User: The target is the penicillin-binding protein activator LpoB, from Enterobacterales.

Target sequence: MPPLPKMRVFNWAASIEPLVDNMLNVNNVVAGSVLLLDSVKNSTNGQLQSAKATEALHQKLASNKKFVLISANQLAAAKKKLGLSENDSLGSRTKAIGLARSAGAQYVLYSDIKGNVKAPTIDIQLMLVETGEILWSGEGVIGH

Starting antibody Fv: VH: QVQLQQSGPELVRPGASVKMSCKASGYSFTGPPFHWVKQRPGQALEWIGMILPVSGSTTLNQKFRGKATLNVDKSSNTAYMQLSSLTSEDSAVYYCARPYRKGEYWGQGTTLTVSS VL: DIQMTQSPASLSASVGETVTITCRASENLDNELTWYQQKQGKSPQLLVYNTNNLAEGVPSRFSGSGSGTQFSLKINSLQPEDFGGYFCQHALQGIWTFGGGTKLEVK

Co-folded model of the target and the binder:
């Protein structure tokens, strides 16, 4: 009988932390404005614990000075107003912008894990809600 | 030109309530929070709290729970703060501030005097 | 909650002197500390952001330094307009914490 497959364990925090640090150094935003952190999308060829990536982003941003984060309750209320489920990260920049606008955010952080599930990369984009413009973009390899 | 215009000085008796305002103009966007700060004569600044004008969501310093109530009228881009059960300890200048560029833009302050 | 201890609370100096004001935090702030100047009867004005970046229009005689839990604001060759109040400030998720302030007076 073949062994059960094991979920590959990634060091989400260590992989994401440098990208968030670089994002927080931007100087083309209004500091103290409201940021919505969208759920991390999984566009790889397999299953990943993308909720852990979302958690790592939130934990790293918990001490940030630049943005006021939309709370879990505010995010849930905004999704309910739009008829979305709690886990619906929408899979598009347009839908992420719409959610952020409904929640009263000026910025949204849109994140997508791409590539092979064994060696995934993550794209993180900071977008201006008013226009949809990408103000900052970063990419990193997810290690273990 | 960005401006935060606060309401005029108030003289009130102990036990009363007062409501002061902070009208924002010249901003191209409506979402950034309104912050409120207290400063007694010769004392340090104390953060009271903030309100997110789109959602109406507030965050208060625990010290001011039950003392301060924050509201916003989106149509006029005006934030309000009500202080209740006033005592002489509430006599201070109260500032509003909003994020702008690398820091915050501050209103001119509202002086509150609580006198018996 | 972050506690910030600013010292000295009061400082007398003459025009032309160099002074240093310090701010100590109960937790690591990395480089995320802000300095404000406040003239008597006026609202605060931004001097330094992110520890050592001068705000627009601030003279180069001002400088900020530090990291972690220890931060300083230095004013070289004091000018008459530099007397007044000075505060450090830190923000976390929109929650603001202020130092106790320093009153800089002419000797």
């Amino acid at each position: 009988m073949p062994p059960l497959p094991k979920m590959r364990v990634f060091n989400w925090a260590a992989s994401i932390e440098p990208l968030v640090d670089n994002m927080l150094n931007v100087n083309n935003v209004v500091a103290g404005s409201v940021l919505l952190l969208d759920s991390v999308k999984n566009s790889t060829n397999g299953q990943l614990q993308s909720a852990k990536a979302t958690e790592a982003l939130h934990q790293k941003l918990a001490s940030n000075k630049k943005f006021v984060l939309i709370s879990a309750n505010q995010l849930a209320a905004a999704k309910k107003k739009l008829g979305l489920s709690e886990n619906d990260s929408l899979g598009s920049r347009t839908k992420a912008i719409g959610l952020a606008r409904s929640a009263g955010a000026q910025y949204v952080l849109y994140s997508d894990i791409k590539g092979n599930v064994k060696a995934p990369t993550i794209d993180i984009q900071l977008m201006l809600v008013e226009t949809g413009e990408i103000l900052w973009s970063g990419e990193g390899v997810i290690g273990h | 030109q960005v401006q935060l215009q606060q309401s005029g000085p108030e003289l009130v008796r102990p036990g009363a309530s007062v409501k002061m305002s902070c009208k924002a103009s010249g901003y191209s966007f409506t979402g950034p929070p309104f912050h409120w700060v207290k400063q007694r004569p010769g004392q340090a600044l104390e953060w009271i709290g903030m309100i997110l004008p789109v959602s109406g969501s507030t965050t208060l310093n625990q010290k001011f729970r039950g003392k301060a109530t924050l509201n916003v009228d989106k149509s006029s881009n005006t934030a309000y703060m009500q202080l209740s059960s006033l005592t002489s300890e509430d006599s201070a200048v109260y500032y509003c501030a909003r994020p702008y560029r690398k820091g915050e833009y501050w209103g001119q302050g509202t002086t509150l005097t609580v006198s018996s | 909650d972050i506690q910030m201890t600013q010292s000295p609370a009061s400082l007398s100096a003459s025009v032309g002197e160099t002074v240093t004001i310090t701010c100590r935090a109960s937790e690591n702030l990395d480089n995320e500390l802000t300095w404000y100047q406040q003239k008597q009867g006026k609202s605060p004005q931004l001097l330094v952001y992110n520890t050592n970046n001068l705000a627009e229009g601030v003279p180069s005689r001002f400088s900020g330094s530090g990291s972690g839990t220890q931060f300083s604001l230095k004013i070289n060759s004091l000018q008459p307009e530099d007397f007044g109040g000075y505060f450090c400030q830190h923000a976390l998720q929109g929650i603001w914490t202020f130092g106790g302030g320093t009153k800089l007076e002419v000797k």

Model: Every structure and binding effect here is a model's prediction, presumably a reasonable guess, but not a measurement.

User: Numbering each chain sequentially, with H: and L: for the antibody and no prefix for the target, what does L:Gly94Asn do?

Model: L:Gly94, in CDR-L3, only grazes Val68. The change is expected to hurt badly, and the mutant has no reliable placement on the target. There may be little room for a side chain here, or the loop may need a backbone shape that glycine adopts most easily.

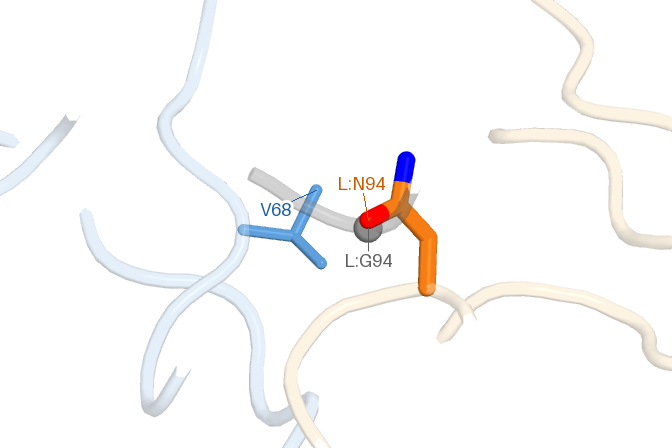
L:Gly94Asn beside Val68, with the old residue in gray, the new side chain in orange and target residues in blue. Here and below, any dashes link polar atoms that lie close in one sampled model; only those that persist from model to model count as bonds in the text.

User: What about L:Gln93Met?

Model: L:Gln93, also in CDR-L3, hydrogen-bonds to the backbone of Leu61, Ala62 and Leu69 and rests against the latter two. This mutant comes out far behind in the prediction, with no trustworthy binding geometry. Methionine is about as long as glutamine but lacks its amide, so it probably cannot anchor the loop to the target's backbone.

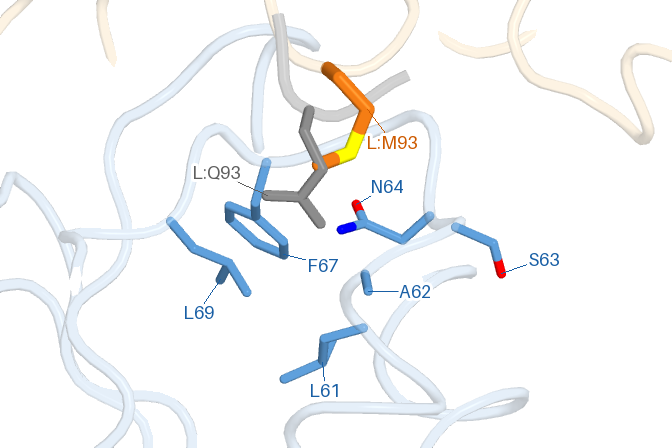
L:Gln93Met with Leu61, Ala62, Phe67, Leu69 and neighboring target residues.

User: How does L:Glu32Arg fare?

Model: L:Glu32, in CDR-L1, lies against Lys65 and hydrogen-bonds to its backbone. Arginine is expected to hurt. Its contacts are uncertain, but replacing a negative charge with a positive one next to a lysine plausibly turns attraction into repulsion.

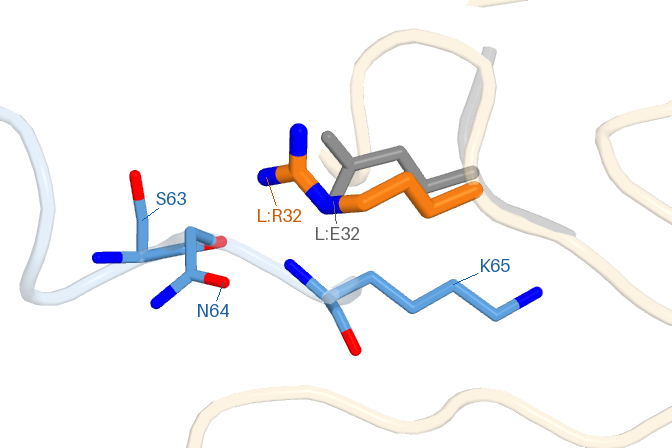
L:Glu32Arg, overlaid on the parent's pose, near Ser63, Asn64 and Lys65.

User: What happens with H:Arg101Lys?

Model: H:Arg101, in CDR-H3, brushes the target loop at Val29, Val30 and Ala31. The mutant comes out far ahead in the prediction and becomes the parent sequence. Lysine touches the same residues just as lightly, but its neighbor H:Lys102 gains a hydrogen bond to the backbone of Asn27. The slimmer side chain may let the loop settle better while keeping its charge, though the contacts only partly explain so large a gain.

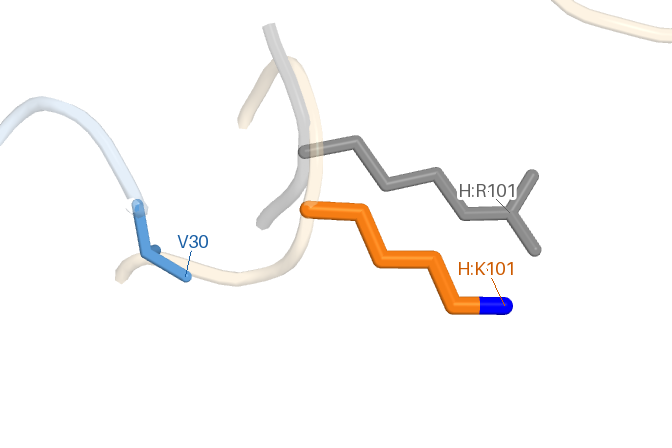
H:Arg101Lys next to the target's Val30.

User: And H:Pro99Gln?

Model: H:Pro99, in CDR-H3, sits against Gly32. Replacing it is expected to hurt severely, and no dependable arrangement of the complex emerges. A target glycine allows a close approach, which probably suits a compact, rigid ring better than a long polar side chain.

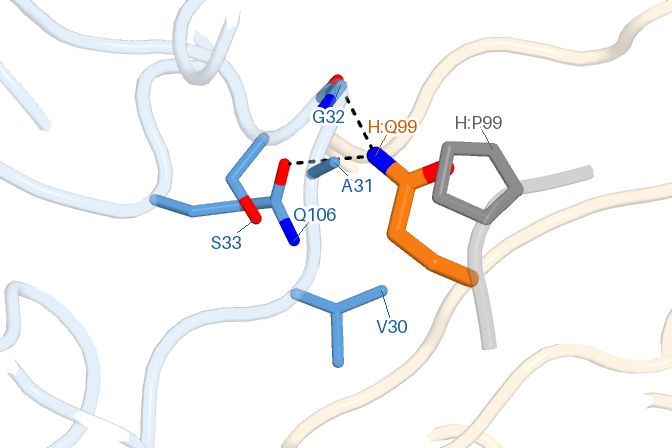
H:Pro99Gln with the target stretch from Val30 to Ser33, and Gln106.

User: What does H:Ser28Thr do?

Model: H:Ser28, in CDR-H1, makes only glancing contact with Glu130. Threonine puts the mutant far behind in the prediction and leaves its position on the target unresolved. The branched side chain might disturb the loop, but such a faint original contact does not explain the size of the loss.

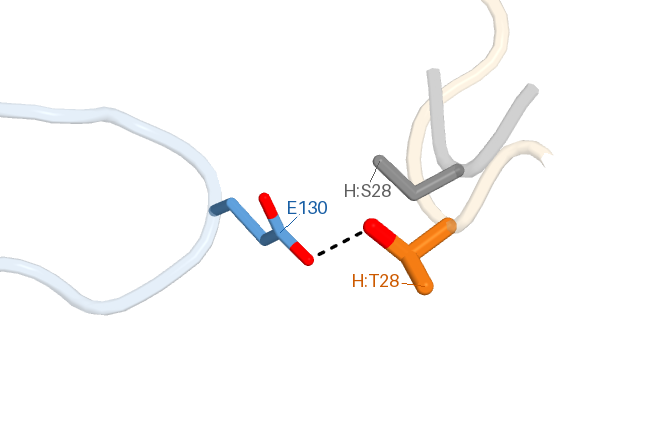
H:Ser28Thr near the target's Glu130.

User: How about L:Leu33Ser?

Model: L:Leu33, in CDR-L1, has no consistent contact with the target. The change is expected to hurt greatly, and the antibody can no longer be placed with confidence. A leucine here usually points into the antibody's own core, so a small polar serine may remove support from beneath the loop.

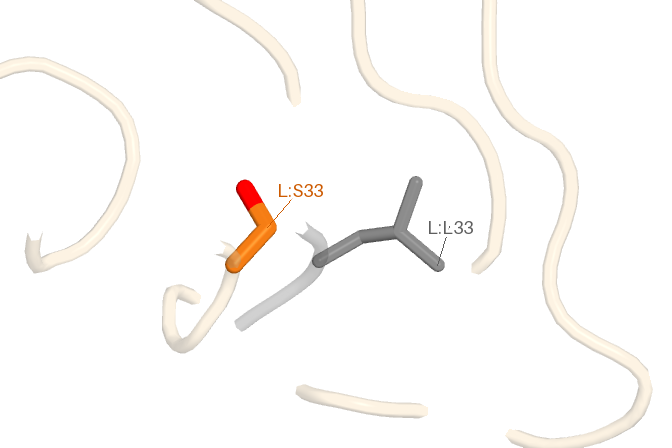
L:Leu33Ser, with no target residue close enough to be drawn.

User: What is predicted for L:Ala91Tyr?

Model: L:Ala91, in CDR-L3, lightly touches Lys65. The mutant comes out far behind the parent sequence, without a convincing bound arrangement. Tyrosine is much bulkier than alanine and may crowd either the target loop or the antibody's own loops.

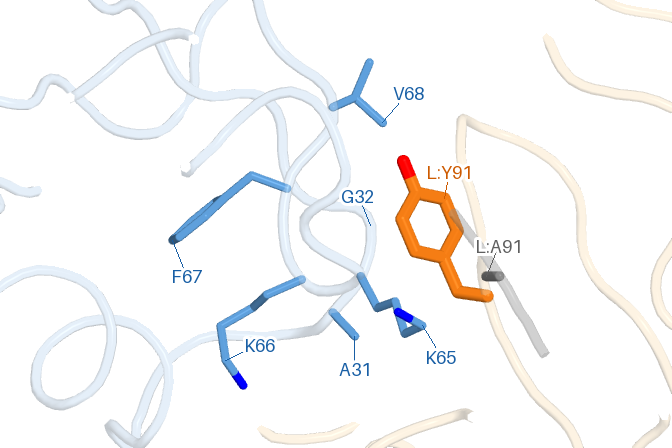
L:Ala91Tyr with Ala31, Gly32 and the target stretch from Lys65 to Val68.

User: And H:Lys102Gln?

Model: H:Lys102, in CDR-H3, hydrogen-bonds to the backbone of Asn27. The mutant comes out about level in the prediction, so the parent sequence keeps lysine. Glutamine only skims Asn27 and Val29. Losing the bond at no clear cost suggests that it is dispensable, and that it is probably not the main reason for the gain with H:Arg101Lys.

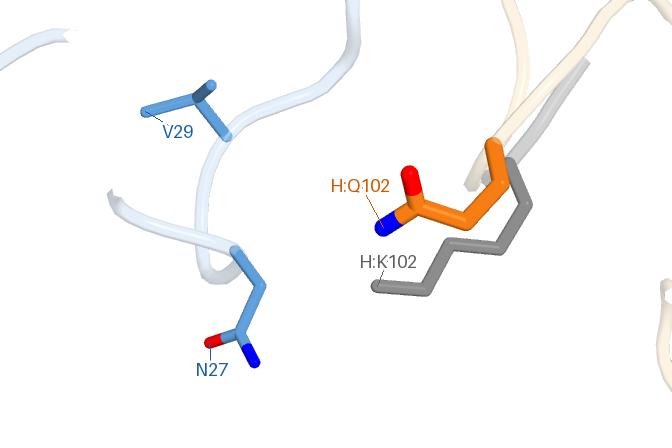
H:Lys102Gln beside the target's Asn27 and Val29.

User: What about H:Pro32Ser?

Model: H:Pro32, in CDR-H1, leans on Gln106. Serine is expected to help, and it joins H:Arg101Lys in the parent sequence. It makes only light contact with Ser33 and Gln106, while H:Met50 regains the close fit against Val68 that it has in the starting design. Releasing proline's backbone constraint may let the neighboring loops seat better.

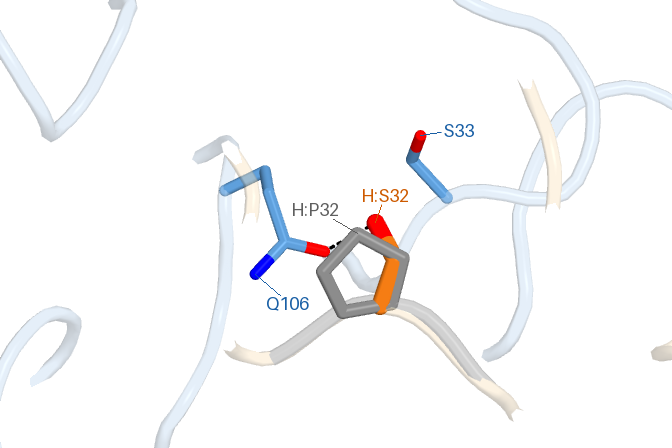
H:Pro32Ser with the target's Ser33 and Gln106.

User: How does H:Met50Phe compare?

Model: H:Met50, in CDR-H2, nestles against Val68. With phenylalanine, the mutant falls far behind in the prediction. The ring makes only marginal contact with Val68, and H:Ser55 no longer presses against Gln74. Both side chains are hydrophobic, so shape is the likely cause: methionine can bend to fit the valine, whereas a rigid ring may displace the loop.

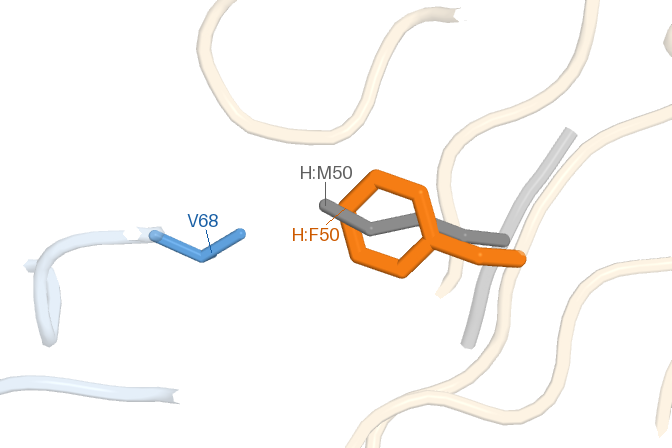
H:Met50Phe next to the target's Val68.

User: What happens with H:Ser57Lys?

Model: H:Ser57, in CDR-H2, forms a hydrogen bond with Gln74. This change is expected to hurt. Lysine loses that bond and merely brushes Ser71 and Gln74. A short hydroxyl side chain seems to match the distance to Gln74, which a long, flexible lysine probably overshoots.

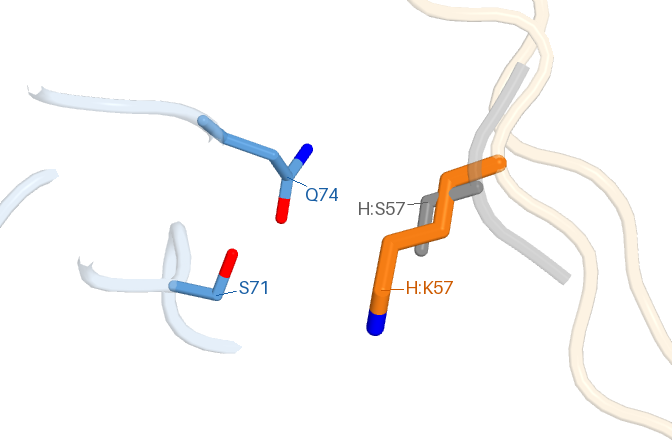
H:Ser57Lys near the target's Ser71 and Gln74.

User: What does L:Gln93Phe do?

Model: In the current parent sequence, L:Gln93 reaches from CDR-L3 to hydrogen-bond with the backbone of Leu61, Phe67 and Leu69, and it rests on Ala62. Phenylalanine comes out far behind in the prediction, with no well-defined placement. Like methionine, it cannot replace the amide's hydrogen bonds, which strengthens the inference that this site needs polar groups more than hydrophobic bulk.

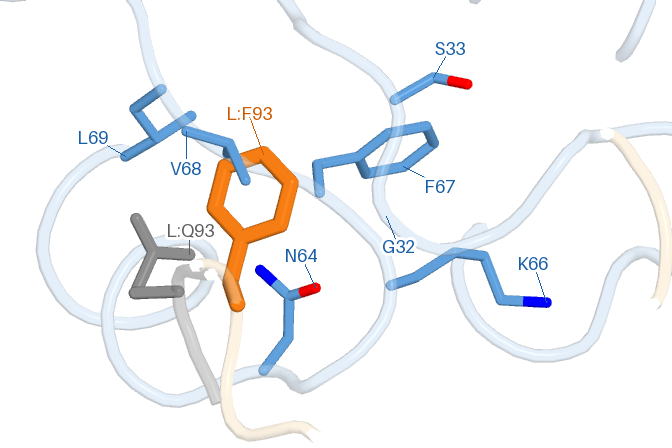
L:Gln93Phe, overlaid on the parent's pose, with target residues including Asn64, Phe67, Val68 and Leu69.

User: And L:Asn31Leu?

Model: L:Asn31, in CDR-L1, makes no lasting contact with the target. Leucine is expected to hurt a great deal. It does not engage the target either, yet H:Met50 loses its fit against Val68 and H:Ser57 its hydrogen bond to Gln74. An altered light-chain loop might tilt the whole antibody, but no local contact accounts for this.

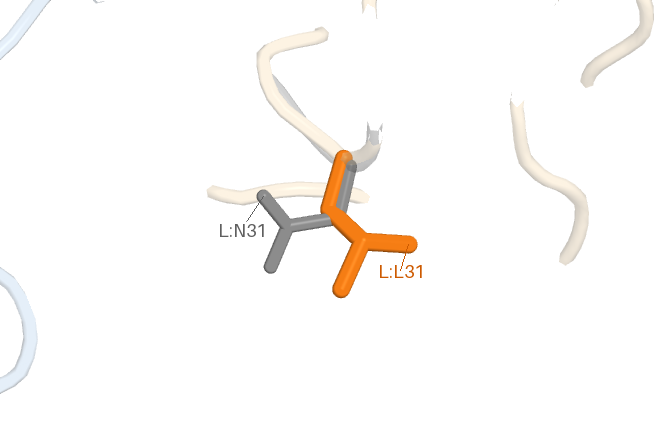
L:Asn31Leu, with the parent overlaid on the mutant's pose and no target residue near enough to be drawn.

User: Which design is best overall?

Model: The one carrying H:Pro32Ser + H:Arg101Lys. It comes out far ahead of the starting design in the prediction, and confidence in its modelled interface is moderate.

Its sequence: VH: QVQLQQSGPELVRPGASVKMSCKASGYSFTGSPFHWVKQRPGQALEWIGMILPVSGSTTLNQKFRGKATLNVDKSSNTAYMQLSSLTSEDSAVYYCARPYKKGEYWGQGTTLTVSS VL: DIQMTQSPASLSASVGETVTITCRASENLDNELTWYQQKQGKSPQLLVYNTNNLAEGVPSRFSGSGSGTQFSLKINSLQPEDFGGYFCQHALQGIWTFGGGTKLEVK

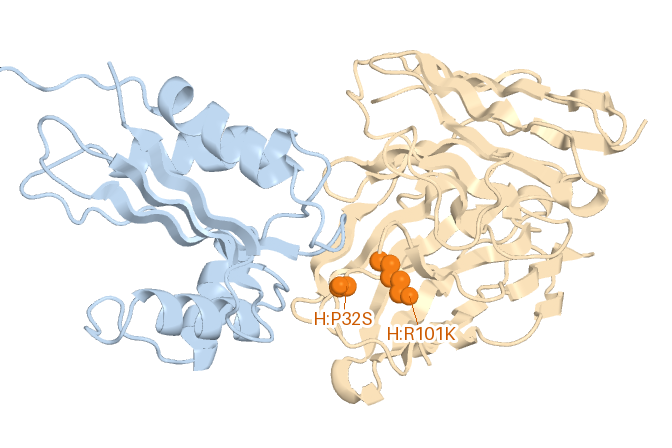
The whole final complex, with the target in pale blue, the antibody in pale orange and the side chains of H:Pro32Ser + H:Arg101Lys as orange spheres.

User: What does this target want from a binder?

Model: The predictions favor precise polar contacts around a snug hydrophobic fit. On the light chain, that means an amide at L:Gln93 to bond with the target's backbone, and an acidic L:Glu32 beside Lys65. On the heavy chain, it means a flexible hydrophobic H:Met50 against Val68, a compact H:Pro99 against Gly32 and a short hydroxyl side chain at H:Ser57 for Gln74.

In the final model, H:Phe29 also lies against Val30, Gln106, Tyr107 and Leu128, while H:Pro33 meets Val34, H:Val54 meets Ala103 and Gly104, and H:Ser55 bonds to Gln74. L:His90 and L:Leu92 rest on Lys65 and Ser63, respectively. No mutant tests these antibody positions, so their preferences are unknown.

The predicted gains come from H:Lys101 and H:Ser32, which touch the target lightly and may work by helping the loops settle. At H:Lys102, glutamine does about as well. The predictions disfavor added bulk at L:Ala91 and L:Gly94, an aromatic ring at H:Met50, hydrophobic replacements for L:Gln93, and long positive side chains at L:Glu32 or H:Ser57. They also favor keeping H:Ser28, L:Asn31 and L:Leu33: a residue with little or no target contact is not necessarily free to change.